# Redesigning a minibinder's interface with a tRNA-modifying enzyme

The target was tRNA-2-methylthio-N(6)-dimethylallyladenosine synthase from Eubacteriales.

Target sequence: MNRRYTKEQYLDLVAKIKKEIPDISLTTDIMVGFPGETEEDFMETMDVVRKVRYDAAYTFIYSKRTGTPAATMPDQVPEDIVKERFQRLLAEIQSISAELTKEDEGTIQEVLVEEINGQDESLVTGRLSNNLLVHFKGDTSLIGELVKVKLVECKGFYYMGELA

Starting binder sequence: QHRYRLDLRVNIEPEADRVPPGATLRVIEASVADSESGDFYLLTLVFEDSDGDRLTSVMPVAPGATQRFDMHPLGWDIDREAKVIRLN

In silico complex, binder last:
Amino acid sequence: MNRRYTKEQYLDLVAKIKKEIPDISLTTDIMVGFPGETEEDFMETMDVVRKVRYDAAYTFIYSKRTGTPAATMPDQVPEDIVKERFQRLLAEIQSISAELTKEDEGTIQEVLVEEINGQDESLVTGRLSNNLLVHFKGDTSLIGELVKVKLVECKGFYYMGELA
Amino acid sequence: QHRYRLDLRVNIEPEADRVPPGATLRVIEASVADSESGDFYLLTLVFEDSDGDRLTSVMPVAPGATQRFDMHPLGWDIDREAKVIRLN
């Protein structure tokens, strides 16, 4: 099965899912630097990322251990190229995630409070239903509670909030 | 200040888009850097399989939050007994 055919089928499925469940949160895993990876392969990956607009993605660099027989295989991607591709991918994913996260800034959402914040004990940290984090003023009495929080400021992929 | 250590089991595939059943990954390195904006950290994890092949992942982490991992690599299974990282 060639990649272009599978890619178009995948994009059609994603569009259907988003139509049926408009508030769905999409995540994926993406690998860079696999043996034989070409710039064209990588650009197809980037096109999928741009079109799907994942809420989050786990990104991986594949590498064979130095000095093993597998590390000498002729289709290895040079390390500098892998790093450059990875940085482009990471930047795109983070930009898209930040845009999507920004859309809910200013809204009031339910947050399950999980812990006192480890860097600022005047804050608690909790989660939205889509698993994004929110930090806001609170104490141990809120841990385990589902509370309404205004999402005051988006910080790329998490929020600073206030009890509503 | 404490160093955090993660022990994860993840199925890993030597080929980029597959994971053999039963493969196990170890976290062999973890490091933290500031993001460009300074609003969050970038956590780098290096996983290694029994053959010595490596995967490196970079992910954003909110300041002071406990980081949990639910990883679904392309065709991989993740051992859910992974330890939690807490950043100060």
């Amino acid at each position: 099965m060639n990649r272009r055919y599978t890619k178009e089928q995948y994009l059609d499925l994603v569009a259907k899912i988003k139509k049926e469940i408009p508030d769905i949160s999409l995540t994926t895993d993406i690998m860079v630097g696999f043996p034989g990876e070409t710039e064209e392969d990588f650009m197809e990956t980037m096109d999928v990322v741009r079109k799907v607009r994942y809420d989050a993605a786990y990104t991986f660099i594949y590498s064979k251990r130095t000095g093993t027989p597998a590390a000498t295989m002729p289709d290895q991607v040079p390390e500098d190229i892998v790093k450059e591709r990875f940085q482009r991918l990471l930047a795109e994913i983070q930009s898209i995630s930040a845009e999507l996260t920004k859309e809910d800034e200013g809204t009031i959402q339910e947050v399950l409070v999980e812990e006192i914040n480890g860097q600022d004990e005047s804050l608690v940290t909790g989660r939205l239903s889509n698993n994004l984090l929110v930090h806001f003023k609170g104490d141990t009495s809120l841990i385990g509670e589902l509370v309404k929080v205004k999402l005051v400021e988006c910080k790329g992929f998490y929020y600073m909030g206030e009890l509503a | 200040q404490h160093r955090y250590r993660l022990d994860l089991r993840v199925n890993i595939e030597p080929e980029a888009d597959r994971v053999p059943p039963g493969a196990t990954l170890r976290v062999i390195e973890a490091s933290v850097a500031d993001s460009e904006s300074g609003d969050f950290y970038l956590l780098t994890l290096v996983f290694e399989d029994s053959d010595g092949d490596r995967l490196t992942s970079v992910m954003p982490v909110a300041p002071g939050a406990t980081q949990r991992f639910d990883m679904h690599p392309l065709g991989w299974d993740i051992d859910r007994e992974a330890k939690v990282i807490r950043l100060n």

All structures and binding outcomes described here were computed, not measured.

## 1. Y41->N/V61->S

Y41->N/V61->S was predicted to render the binder less potent at binding than its parent, the starting sequence. Binder Y41 had hydrogen-bonded to target Q119, and binder V61 had grazed target F157. Asparagine may have been too short to reach Q119, but the candidate could not be placed reliably, and neither change could be blamed alone. Both were dropped.

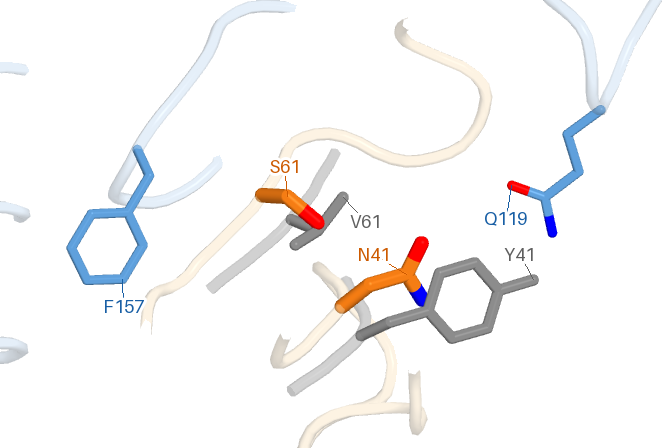
Y41->N/V61->S with target Q119 and F157; old side chains are gray, new ones orange and target residues blue. Only one of the repeated predictions is pictured each time, with dashes for its possible hydrogen bonds; a bond that most other predictions lack is treated as absent in the text.

## 2. L87->V

The L87->V candidate's predicted affinity was higher than that of the parent sequence. In a binder loop, leucine had brushed target Q119, whereas valine made no lasting contact. The binder shifted, bringing its F47 against target F60, its Q67 against target L133, and its R86 into a salt bridge with target E115. The smaller side chain probably helped indirectly, by letting the binder settle differently. This candidate became the parent sequence.

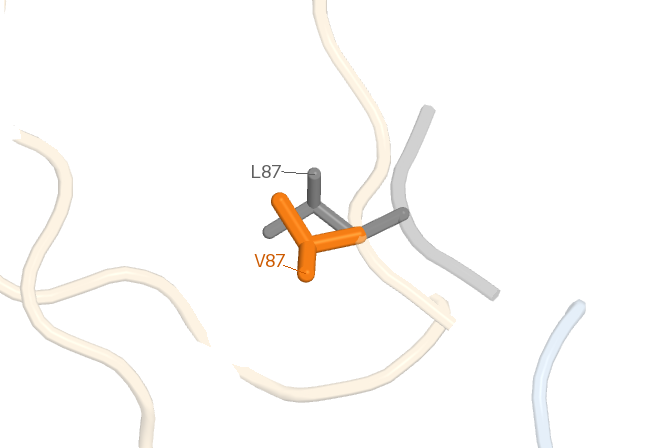
L87->V, with no target residue near enough to show.

## 3. D70->R

With D70->R, modelled binding stayed about level with the parent sequence. The aspartate, on binder strand 5, had skimmed target Y58, and arginine only skimmed target Y58 and D29. The binder moved and its F69 met target Y58, but the charge reversal produced no salt bridge with D29. The change was not kept.

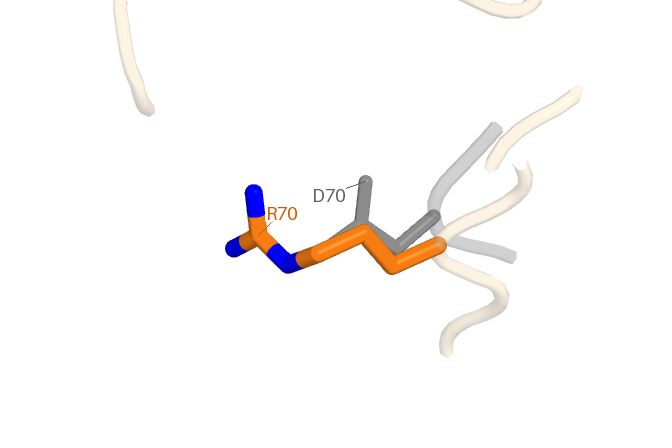
D70->R, with no target residue in drawing range.

## 4. E13->D

Introducing E13->D left the binder's predicted affinity about the same. Neither acidic side chain, on binder strand 1, engaged the target consistently, so shortening it presumably cost nothing. The parent sequence stayed.

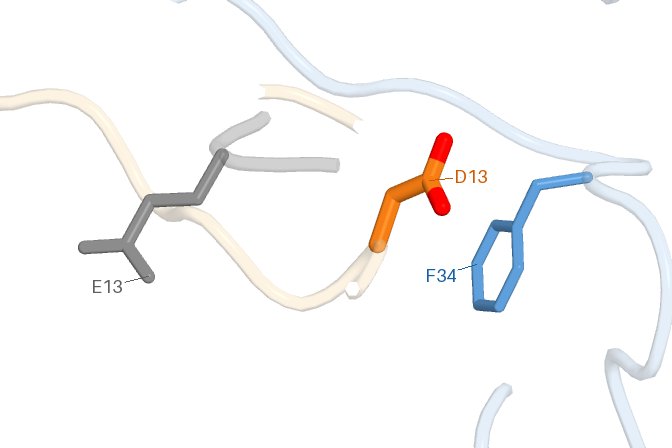
E13->D near target F34, with the old binder overlaid on the new pose.

## 5. V61->Y/A62->E

Next to the parent sequence, the V61->Y/A62->E candidate was predicted to bind far worse. Binder A62, in the loop after strand 4, had nestled against target F157 and Y158, with binder V61 at the edge of F157. No dependable complex emerged. A charge against those aromatic rings, or a bulky neighbor, may have spoiled the fit. Both changes were discarded.

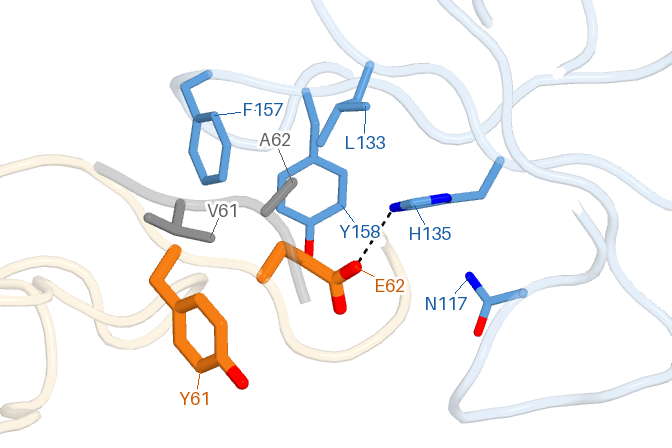
V61->Y/A62->E with target N117, L133, H135, F157 and Y158.

## 6. V61->A

Per the model, V61->A lowered affinity relative to the parent sequence. Alanine still grazed target F157, but the binder shifted and lost its F47, Q67 and R86 contacts with target F60, L133 and E115. Binder R68 also approached target R127, another positive charge. Valine's branched side chain favors strands and may have supported the binder's shape, so it could matter despite little direct contact. V61 stayed.

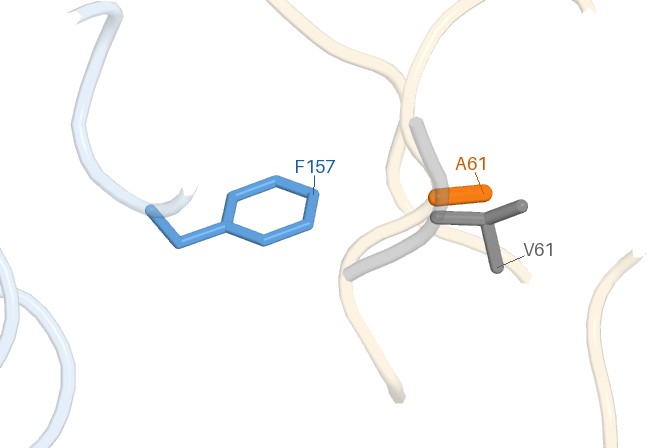
V61->A beside target F157.

## 7. Y41->L

Y41->L was expected to make the binder less potent at binding than the parent sequence. On binder strand 3, leucine lacked the hydroxyl of tyrosine, and the hydrogen bond to target Q119 vanished. As the pose moved, binder Q67 left target L133 and binder N88 left target G118. Binder R68 gained a salt bridge with target E114 but neared the like-charged target R127. Together with candidate 1, this suggested that tyrosine's reach and polar tip mattered. Y41 was retained.

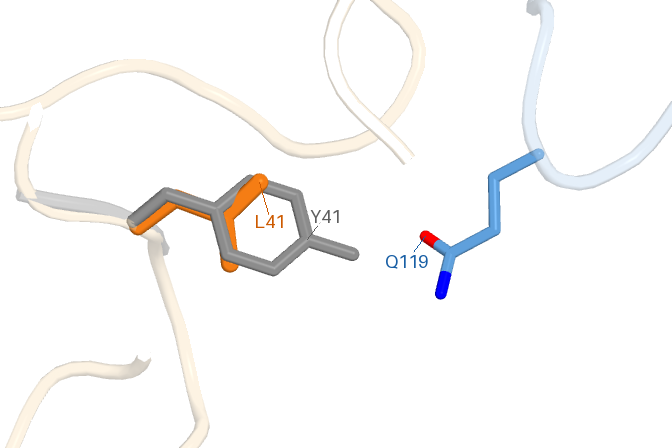
Y41->L beside target Q119.

## 8. A62->Y/D70->F

The A62->Y/D70->F candidate's computed affinity was far lower than that of the parent sequence. Binder A62 had rested on target F157 and Y158, while binder D70 had only brushed target Y58. The candidate had no trustworthy placement. As in candidate 5, enlarging A62 may have crowded the aromatic pair, although neither candidate isolated that change. The parent sequence stood.

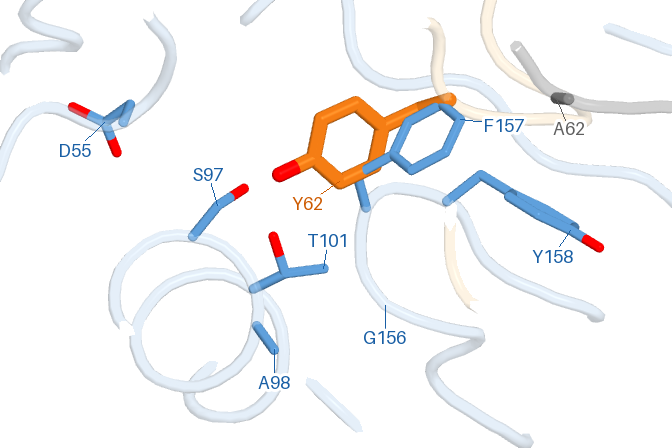
A62->Y, overlaid on the earlier design's pose, with target residues including S97, F157 and Y158.

## 9. E13->V/E15->Y

With E13->V/E15->Y, predicted binding deteriorated relative to the parent sequence. Neither binder glutamate, on strand 1 and the following loop, had held a contact. Now binder V13 lay against target M31, binder Y15 against target Y62, and binder I12 against target I30. However, binder F47 and M71 left target F60, and binder Q67 left target L133. The new hydrophobic contacts apparently did not repay those losses, and the changes were dropped.

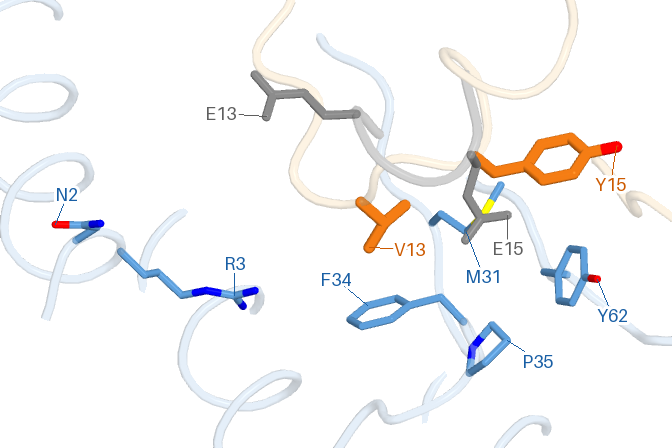
E13->V/E15->Y with target residues including M31, F34 and Y62.

## 10. Y4->M

Introducing Y4->M kept modelled affinity near that of the parent sequence. Neither residue, on binder strand 1, made a stable target contact. The binder shifted and its F47 left target F60, suggesting that this contact was dispensable. The change was not carried forward.

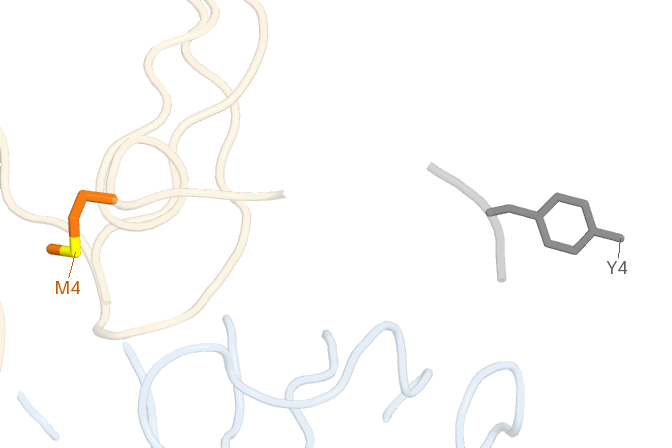
Y4->M, with the old binder overlaid on the new pose and no target residue near enough to show.

## 11. Y4->F/N11->L

The Y4->F/N11->L candidate was predicted to bind about as well as the parent sequence. Both strand 1 positions had lacked lasting contacts. Binder F4 now grazed target I24 and S25, binder L11 found no steady partner, and binder V58 lost target L90. Hydrophobic side chains generally help when buried, which these seemingly were not at the interface. Neither was kept.

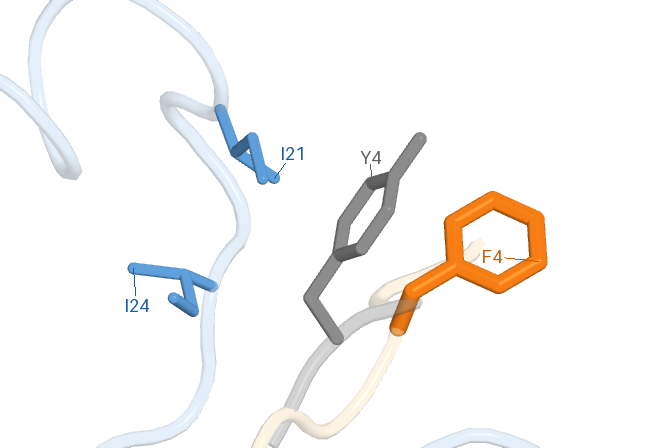
Y4->F with target I21 and I24.

## 12. Y4->H/P63->D

Per the model, Y4->H/P63->D sharply lowered affinity relative to the parent sequence. Binder loop residue P63 had leaned on target Y158 while its backbone hydrogen-bonded to target N117 and H135. The candidate's position on the target was uncertain. Because binder position 4 had tolerated other changes, replacing the rigid proline with a charged residue was the likelier cause, though it was not tested alone. Both changes were rejected.

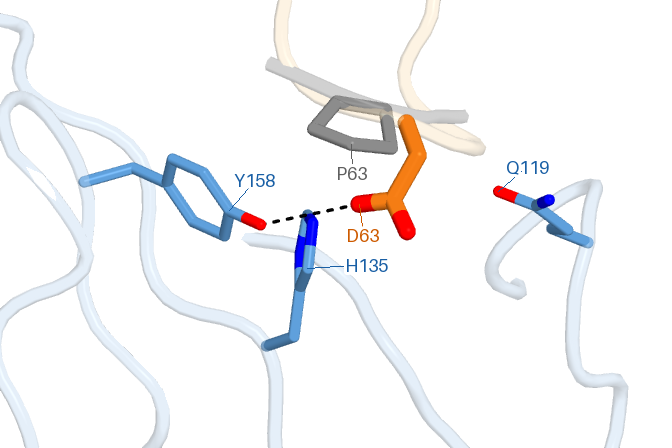
P63->D with target Q119, H135 and Y158.

## 13. P60->R/I85->T

P60->R/I85->T was predicted to render the binder far more potent at binding than the parent sequence. On binder strand 4, arginine preserved proline's contact with target F157, extended along target Q94 and hydrogen-bonded to target S97. Its long hydrocarbon stem and polar tip plausibly suited this mixed surface. On binder strand 6, the smaller, polar T85 settled against target G118 and Q119, whereas isoleucine had lacked a steady partner.

The pose shifted too. Binder F69 met target Y58, binder L74 met target Y62, and binder K83 formed a salt bridge with target E115. Binder F47 and L55 left target F60, and binder S57 lost its hydrogen bond to the backbone of target T59. The gain could not be assigned to either change alone, and both entered the new parent sequence.

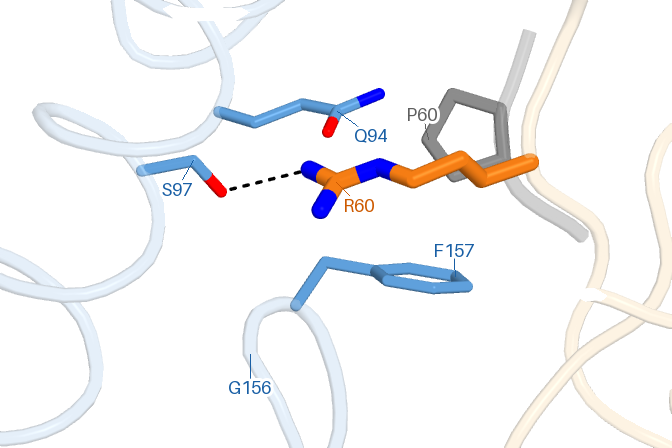
P60->R with target Q94, S97, G156 and F157.

## 14. D70->R

The D70->R candidate's predicted affinity was about the same as that of the new parent sequence. Both side chains only brushed target Y58. As in candidate 3, the sign of the charge seemed unimportant here, and the binder kept D70.

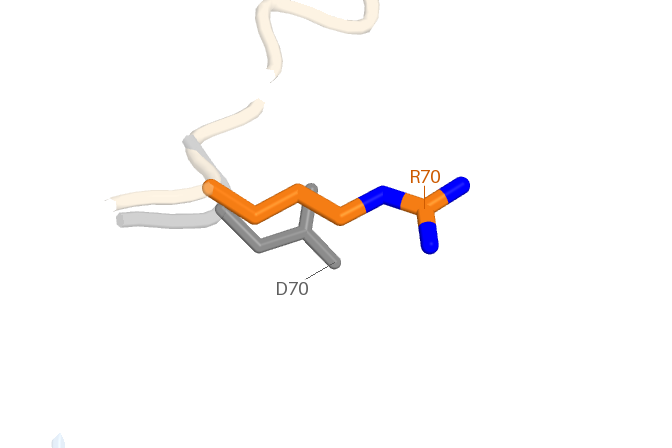
D70->R, with no target residue close enough to appear.

## 15. L55->R/K83->I

With L55->R/K83->I, computed binding remained essentially that of the parent sequence. Leucine on binder strand 4 had pressed against target M31 and Y62, whereas arginine only skimmed these and target F60 and I61. Isoleucine on strand 6 removed the salt bridge to target E115. Binder H72 gained a hydrogen bond to target D29, while binder A62 left target F157 and binder Q67 left target L133. The contacts did not explain why so much loss was tolerated. Neither change was adopted.

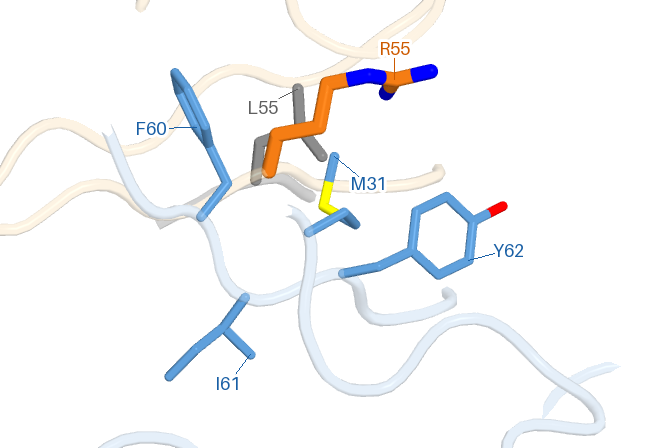
L55->R with target M31, F60, I61 and Y62.

## The final design and the target's preferences

Candidate 13 was the best overall. It carried P60->R/I85->T/L87->V and was predicted to bind far better than the start, with a confidently modelled interface.

Final binder sequence: QHRYRLDLRVNIEPEADRVPPGATLRVIEASVADSESGDFYLLTLVFEDSDGDRLTSVMRVAPGATQRFDMHPLGWDIDREAKVTRVN

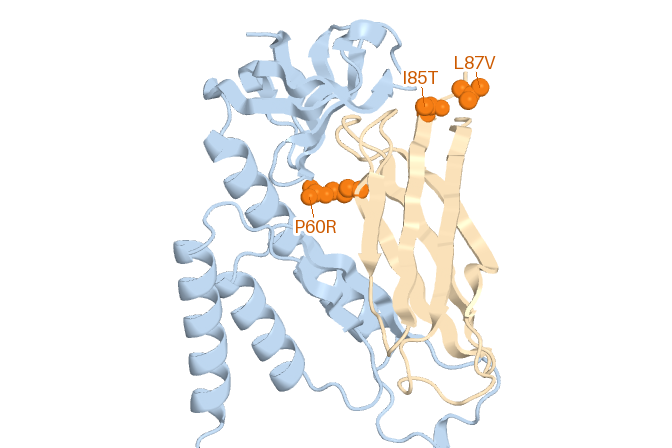
The final complex, with the target pale blue, the binder pale orange and side chains differing from the start as orange spheres.

The predictions favored a binder that paired strand 4 with the target, through backbone hydrogen bonds from binder R54 and T56 to target S63 and I61. Around this pairing, hydrophobic binder residues L55, F69, M71, P73 and L74 covered target M31, Y58, F60 and Y62. Acidic binder D39 and D53 met target K155 and K64, although neither was varied.

Near target F157 and Y158, the favored binder stretch had a long, polar-tipped R60, a branched V61, a small A62 and a rigid P63. Near target Q119, the predictions favored a hydrogen-bonding Y41 and a compact T85 on the binder, with the smaller valine at position 87. R60 and T85 were supported only as a pair.

The predictions argued against shrinking binder V61, removing the hydrogen bond from binder Y41, or adding hydrophobic contacts at binder positions 13 and 15 at the expense of established ones. On the evidence of paired changes, they also disfavored bulk or charge at binder position 62 and an acid at 63.